The target was a pyridoxamine 5'-phosphate oxidase N-terminal domain-containing protein from Bacteroidia, possibly represented by a single domain. The site comprised several strands and adjoining loops, with a mixture of aromatic, aliphatic and charged side chains.

Target sequence: MATEGGGQPHASLIAITPVSEFRQIFFATYRNTRKFTNLINNGRVAVLIQGEDTELSHEPSGYALTAYGNAQEVGKTDYEEILKAHVHRNPDLANSLQSADLAVFLIKIETYQMVRGFDDVTWWPMGDSGL

Starting nanobody (VHH) binder: QVQLQESGGGLVEAGGSLRLSCLGSGLISDFFRVGWFRQAPGKEREFVASIFSDDGSTNYADSVKGRFTISRDNAKNTVYLQMSSLKPEDTAVYYCAGLSLFRPAVWGQGTQVTVSS

Co-folded model of the target and the binder:
Amino acid sequence: MATEGGGQPHASLIAITPVSEFRQIFFATYRNTRKFTNLINNGRVAVLIQGEDTELSHEPSGYALTAYGNAQEVGKTDYEEILKAHVHRNPDLANSLQSADLAVFLIKIETYQMVRGFDDVTWWPMGDSGL
Amino acid sequence: QVQLQESGGGLVEAGGSLRLSCLGSGLISDFFRVGWFRQAPGKEREFVASIFSDDGSTNYADSVKGRFTISRDNAKNTVYLQMSSLKPEDTAVYYCAGLSLFRPAVWGQGTQVTVSS
Repeated sequence: MATEGGGQPHASLIAITPVSEFRQIFFATYRNTRKFTNLINNGRVAVLIQGEDTELSHEPSGYALTAYGNAQEVGKTDYEEILKAHVHRNPDLANSLQSADLAVFLIKIETYQMVRGFDDVTWWPMGDSGL
Repeated sequence: QVQLQESGGGLVEAGGSLRLSCLGSGLISDFFRVGWFRQAPGKEREFVASIFSDDGSTNYADSVKGRFTISRDNAKNTVYLQMSSLKPEDTAVYYCAGLSLFRPAVWGQGTQVTVSS
């Protein structure tokens, strides 16, 4: 996930849980991190998701999905079921579930950029405007 | 996995209508989102319309809003693009595409739409 603070980009690994057929992304982070400080000042984010297509050849082709959107902190009690599913997939968060140090966020996705190889790029908007 | 096949393209006069079809070899509802894209010669591929599998919500490019309608028939395993009030600038190869979570998009072969003035 890419965040920004004072004009400085910051990249970090995050575990994600898709929500509403991937219209939103749920994640958790600790308050004492650079990504948290960046997010409370500027919610604009990009999330890179990399995969491999192993069905097409002897060598897997590169595949990347970038989600662009706005992250907002949300209440743990308002998203308890999603938070439990997220912790089930990320068991190291289990001891922090009730901690005030653990913040949870939803990214409202505005568009996807799909890239295969170097130059096969497509855009999937969430609104009625095209790219 | 699931393959997509477009049909219904052809030559049509300006102001005319066409209906494109996107048929899946497997369940098209296994994609969380199905969309139509188009590419005119010498231009980049552009988004046209999409439909979500969960609630059937739709999105349109501004250039086609009010003229084109995307719909789904699960019984026929088909996504449709109803095109009306066609303009010469709608001339392109139209592609159907399906999104799955954490997998590459699946693309059809494309169908040519030509709008004469």

Residues are numbered sequentially along each chain rather than by an antibody scheme. Nothing was measured experimentally; all structures and binding effects are computational predictions. Each candidate was made from, and compared with, the best design so far, called the template.

## Candidate 1

With Phe32Arg/Asp54Glu/Ala97Val/Leu99Ala, computed binding went down. The changes spanned all three binding loops (CDRs), replacing a CDR1 ring with a positive charge, lengthening a CDR2 acid and resizing two nonpolar CDR3 residues. Neither this candidate nor the starting design could be placed reliably on the target, so contacts offered no explanation.

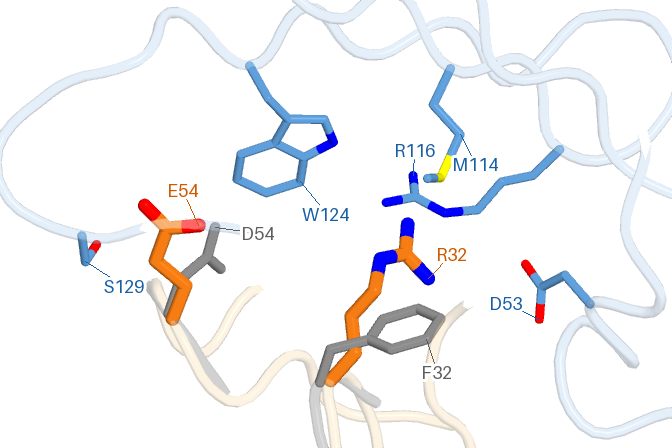
Phe32Arg/Asp54Glu near target Met114, Arg116 and Trp124, with the old binder overlaid on the new pose (old side chains gray, new ones orange, target residues blue). Dashes in these pictures mark polar contacts in a single prediction; the description keeps to bonds found in a majority of the models.

## Candidate 2

Gly35Ala/Asp54Thr/Ser57Gln/Arg103Tyr was predicted to weaken binding. It enlarged binder positions 35 and 57 and removed a charge from each of CDR2 and CDR3. The binding geometry remained uncertain, leaving the decline unexplained.

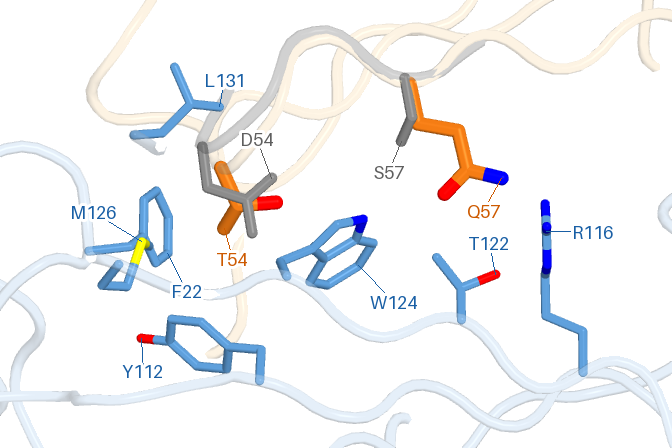
Asp54Thr/Ser57Gln near target Phe22, Tyr112 and Trp124, with the old binder overlaid on the new pose.

## Candidate 3

Computed binding went up with Arg33Leu in CDR1. The nanobody now adopted a credible pose, in which Leu33 rested against target Trp124. A compact hydrocarbon side chain probably suited that indole ring's surroundings better than a long, charged arginine. This candidate became the template.

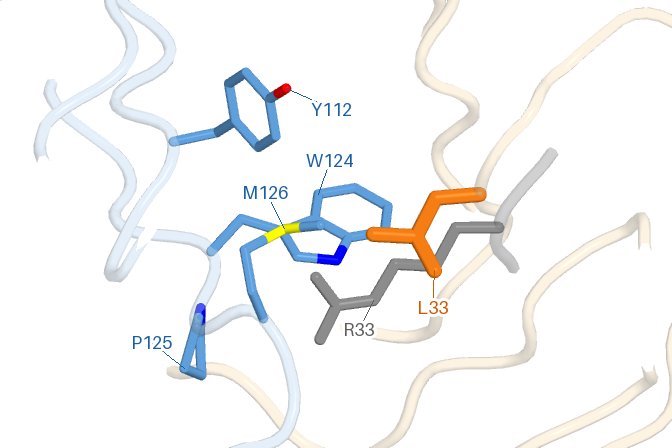
Arg33Leu beside target Tyr112, Trp124, Pro125 and Met126.

## Candidate 4

Gly35Phe, at the end of CDR1, was predicted to weaken binding greatly. The glycine had only grazed target Trp124, and with phenylalanine there was no longer a dependable pose. The position probably lacked room for a ring.

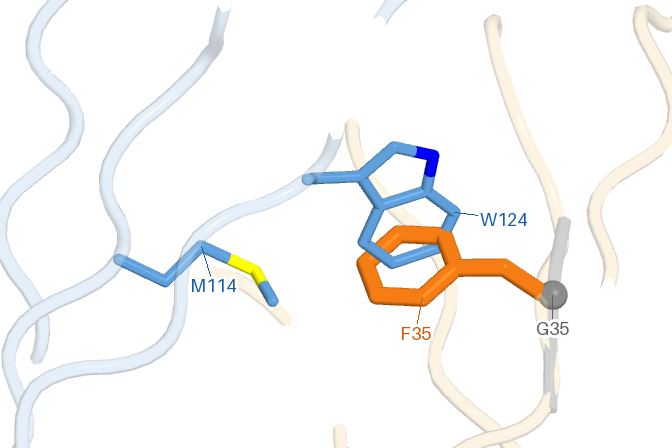
Gly35Phe overlaid on the earlier pose, near target Met114 and Trp124.

## Candidate 5

Ala105Asp in CDR3 was predicted to strengthen binding greatly. Alanine had lain against target Met114. Aspartate kept that contact and added a salt bridge and a backbone hydrogen bond to target Arg116, plus a hydrogen bond to Trp124. Its carboxylate appeared well matched to this pairing of a positive charge and an indole donor.

Elsewhere, binder Leu101 reached target Tyr112 and binder Phe102 formed a backbone hydrogen bond to Tyr63, while binder Trp107 lost its packing against Met114. The change was carried forward.

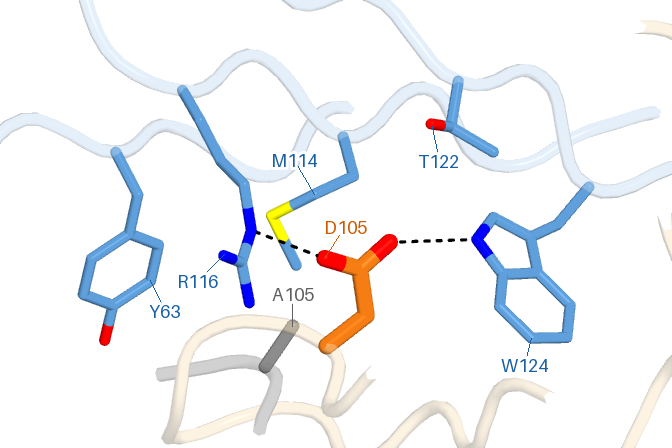
Ala105Asp among target Tyr63, Met114, Arg116, Thr122 and Trp124.

## Candidate 6

Asp54Gln/Thr58Ser/Phe102Val/Arg103Ser left computed binding about the same. In CDR2, Gln54 removed a negative charge near target Glu21 and gained a backbone hydrogen bond to it, but gave up a salt bridge to target Arg23. In CDR3, Val102 kept the backbone bond to target Tyr63 while losing the ring's contact with Gly51. Binder positions 58 and 103 made little or no contact in either form. Gains and losses may have cancelled, and the template was retained.

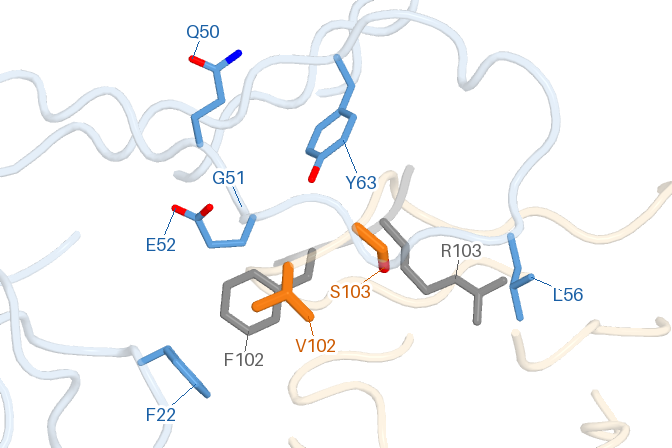
Phe102Val/Arg103Ser near target Gln50, Gly51 and Tyr63.

## Candidate 7

The CDR2 changes Phe52Leu/Ser53Thr/Asp55Leu/Ser57Thr raised computed binding. The loop had engaged target Arg23 through salt bridges from Asp54 and Asp55 and a hydrogen bond from Ser57. These gave way to contacts centered on target Glu21, including backbone hydrogen bonds from binder Thr53, Asp54 and Leu55 and a side-chain bond from Thr53. Leu55 also lay against target Ser20, and Leu52 exchanged target Met126 for Glu21, while binder Asn59 reached Pro125 and Met126.

Removing an acid may have eased the approach to Glu21, although no single change could be credited. All four entered the template.

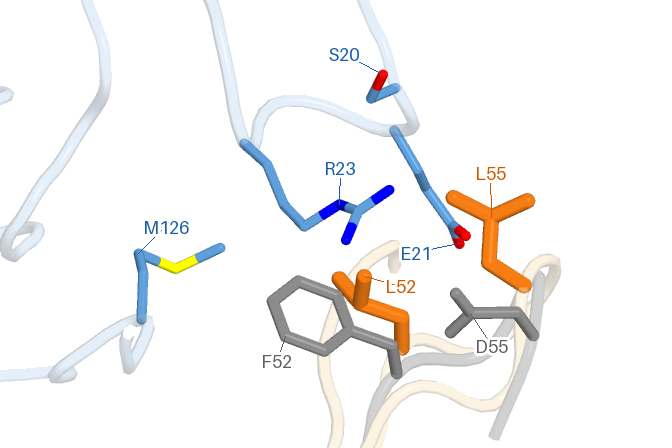
Phe52Leu/Asp55Leu beside target Ser20, Glu21, Arg23 and Met126.

## Candidate 8

Computed binding dropped sharply with Gly98Ser/Leu99Tyr/Ser100Leu/Pro104Asp in CDR3. In the template, Leu99 had packed against target Tyr112 and Trp124, and Pro104 against target Pro60, Tyr63 and Arg116; the other two positions made only glancing contact. The candidate could not be placed reliably. Added bulk or loss of the rigid proline may have disturbed the loop, but these effects were not separated.

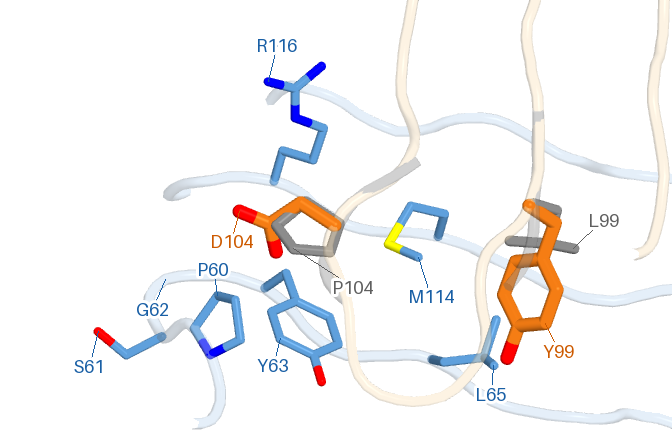
Leu99Tyr/Pro104Asp overlaid on the earlier pose, near target Pro60, Tyr63, Leu65 and Arg116.

## Candidate 9

Leu33Trp was predicted to weaken binding severely. Leucine had fitted against target Trp124, whereas tryptophan left the complex without a credible arrangement. Together with the original arginine, this suggested that the CDR1 position needed modest size as well as nonpolar character.

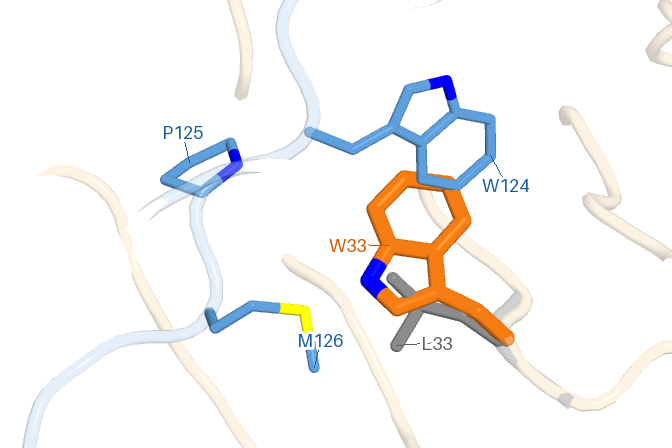
Leu33Trp overlaid on the earlier pose, near target Trp124, Pro125 and Met126.

## Candidate 10

With Leu33Arg/Leu55Asp/Thr57Ser/Asp105Glu, computed binding went down steeply. The pose became uncertain. Charges had returned where binder Leu33 met target Trp124 and where binder Leu55 met Ser20 and Glu21, and the acid paired with target Arg116 had grown longer. Arg33 was a plausible contributor given candidate 3, and Glu105 could not be judged separately.

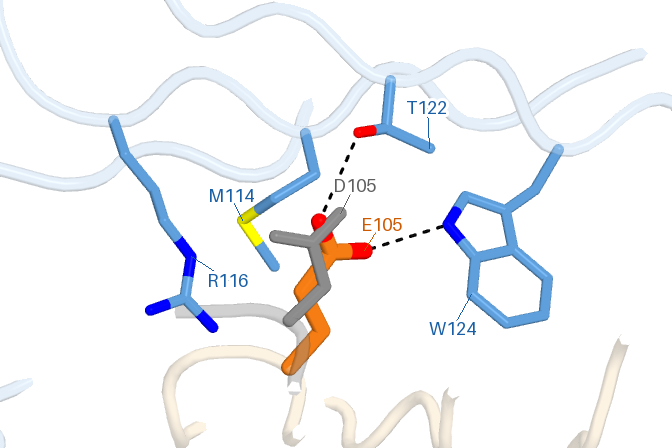
Asp105Glu near target Met114, Arg116, Thr122 and Trp124.

## Candidate 11

Leu99Ile in CDR3 lowered computed binding. Leucine had spanned target Tyr112 and Trp124, but isoleucine reached only Trp124, and a new contact from binder Ser50 to that tryptophan did not compensate. Because the two side chains are isomers, shape was the likely cause: isoleucine branches closer to the backbone.

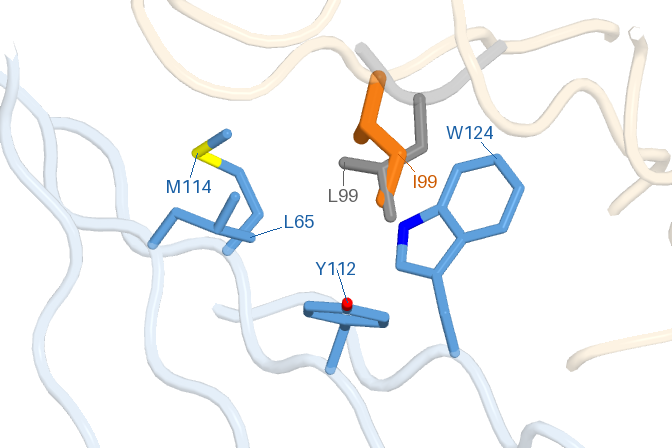
Leu99Ile among target Leu65, Tyr112, Met114 and Trp124.

## Candidate 12

Predicted binding was essentially unchanged by Val34Ala/Leu55Ala/Thr57Asn/Asp105Ser. Binder Ser105 made a backbone hydrogen bond to target Arg116 but lacked the salt bridge and the Met114 and Trp124 contacts. Ala55 lost leucine's packing while keeping the backbone bond to target Glu21, and position 34 remained peripheral.

New contacts may have offset the losses: binder Asn57 bonded to the backbone of target Ser129, Leu33 reached target Met126, and Leu99 reached target Leu65 and Met114. The salt bridge thus appeared dispensable in this combination. The changes were not adopted.

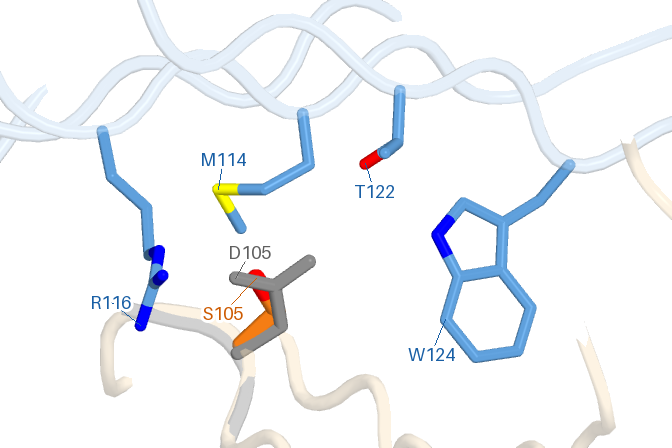
Asp105Ser near target Met114, Arg116, Thr122 and Trp124.

## Candidate 13

Computed binding held roughly steady with Thr57Gly in CDR2. Threonine had only brushed target Arg23, and glycine made no persistent contact. Binder Thr53 lost its hydrogen bonds to target Glu21 and Leu55 left target Ser20, while binder Phe102 gained Ile49. Those CDR2 contacts seemed either minor or replaceable, and the template stayed as it was.

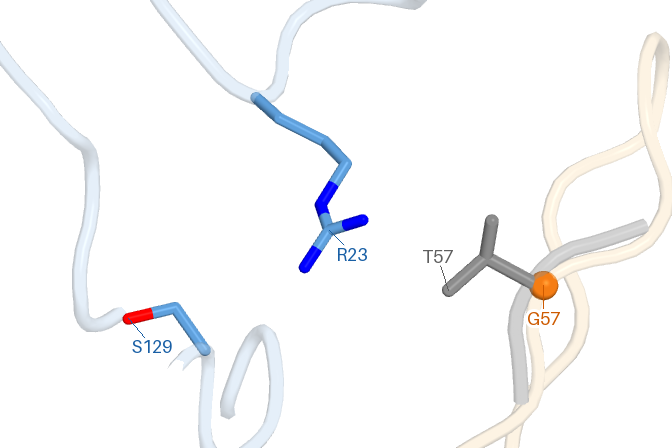
Thr57Gly near target Arg23 and Ser129.

## Candidate 14

Phe32Val in CDR1 was predicted to weaken binding. Phenylalanine had touched both Phe22 and Tyr112 of the target, whereas valine kept only Phe22. Binder Thr53 and Asp54 also lost hydrogen bonds to target Glu21. New packing by binder Leu33 and Leu101, including Leu101 against Tyr112, apparently could not make up the difference.

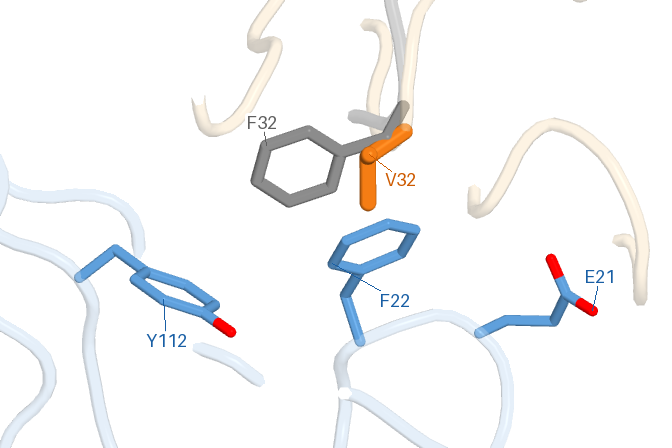
Phe32Val beside target Glu21, Phe22 and Tyr112.

## Candidate 15

With Phe32Ile, computed binding also went down. Although larger than valine, isoleucine likewise held target Phe22 without reaching Tyr112. The same bonds to Glu21 disappeared, and binder Leu33 and Leu101 again gained packing. Both results pointed to a preference for the reach and flat face of phenylalanine.

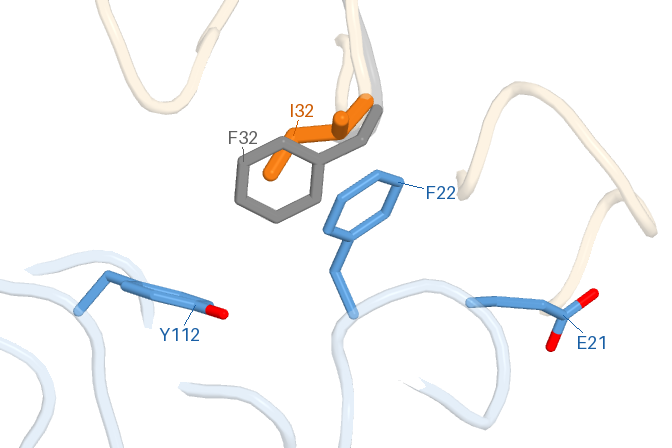
Phe32Ile beside target Glu21, Phe22 and Tyr112.

## Candidate 16

Leu33His/Asp54Tyr/Gly98Met/Leu99Ala produced a large fall in computed binding. No reliable pose remained. Binder Leu33, Leu99 and, marginally, Gly98 had all touched target Trp124, while Asp54 had engaged target Glu21. Altering polarity and size around the tryptophan may have spoiled the fit, though individual contributions were unresolved.

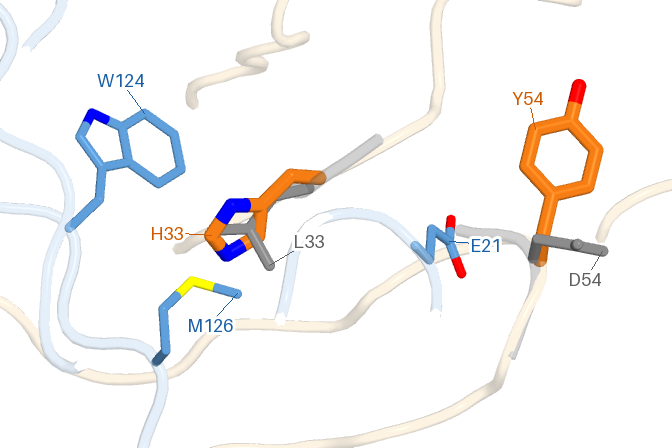
Leu33His/Asp54Tyr overlaid on the earlier pose, near target Glu21, Trp124 and Met126.

## Final design

Candidate 7 was the best overall, carrying Arg33Leu/Phe52Leu/Ser53Thr/Asp55Leu/Ser57Thr/Ala105Asp. Its predicted binding was far stronger than that of the starting design, and its interface was modelled with moderate confidence.

Final sequence: QVQLQESGGGLVEAGGSLRLSCLGSGLISDFFLVGWFRQAPGKEREFVASILTDLGTTNYADSVKGRFTISRDNAKNTVYLQMSSLKPEDTAVYYCAGLSLFRPDVWGQGTQVTVSS

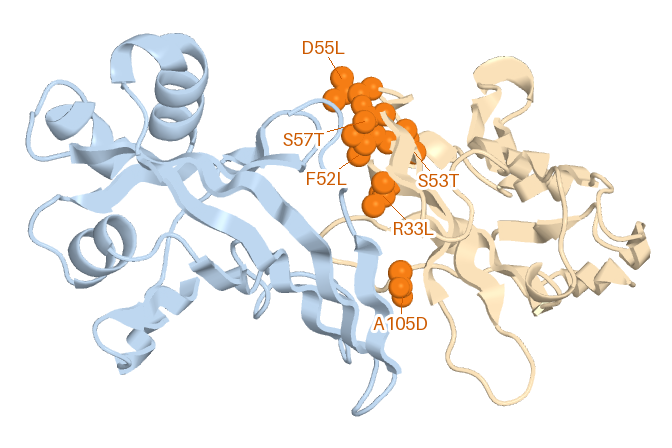
The final complex, with the target pale blue, the binder pale orange and side chains that differ from the start as orange spheres.

The predictions favored closely fitted nonpolar side chains against the target's aromatic residues: binder Leu33 on Trp124, Leu99 across Tyr112 and Trp124, and Phe32 across Phe22 and Tyr112. Beside this patch they favored a short polar residue at binder position 105, facing target Arg116. Aspartate far outperformed alanine, and serine was tolerated alongside other changes.

In CDR2, the favored loop was less acidic and met target Glu21 largely through backbone hydrogen bonds, with position 57 relatively free to vary. Binder residues 101 to 104 extended the interface over target Ile49 to Gly51, Pro60 and Tyr63. Framework residues Phe37, Arg45, Phe47 and Trp107 contacted the target strand from Asp120 to Pro125, but were never varied.

The predictions disfavored arginine or tryptophan at binder position 33, phenylalanine at 35, valine or isoleucine at 32, and isoleucine at 99. Combined changes that replaced both Gly98 and Leu99 also fared poorly. Around the target's aromatic patch, computed binding appeared to depend on side-chain shape as well as hydrophobicity.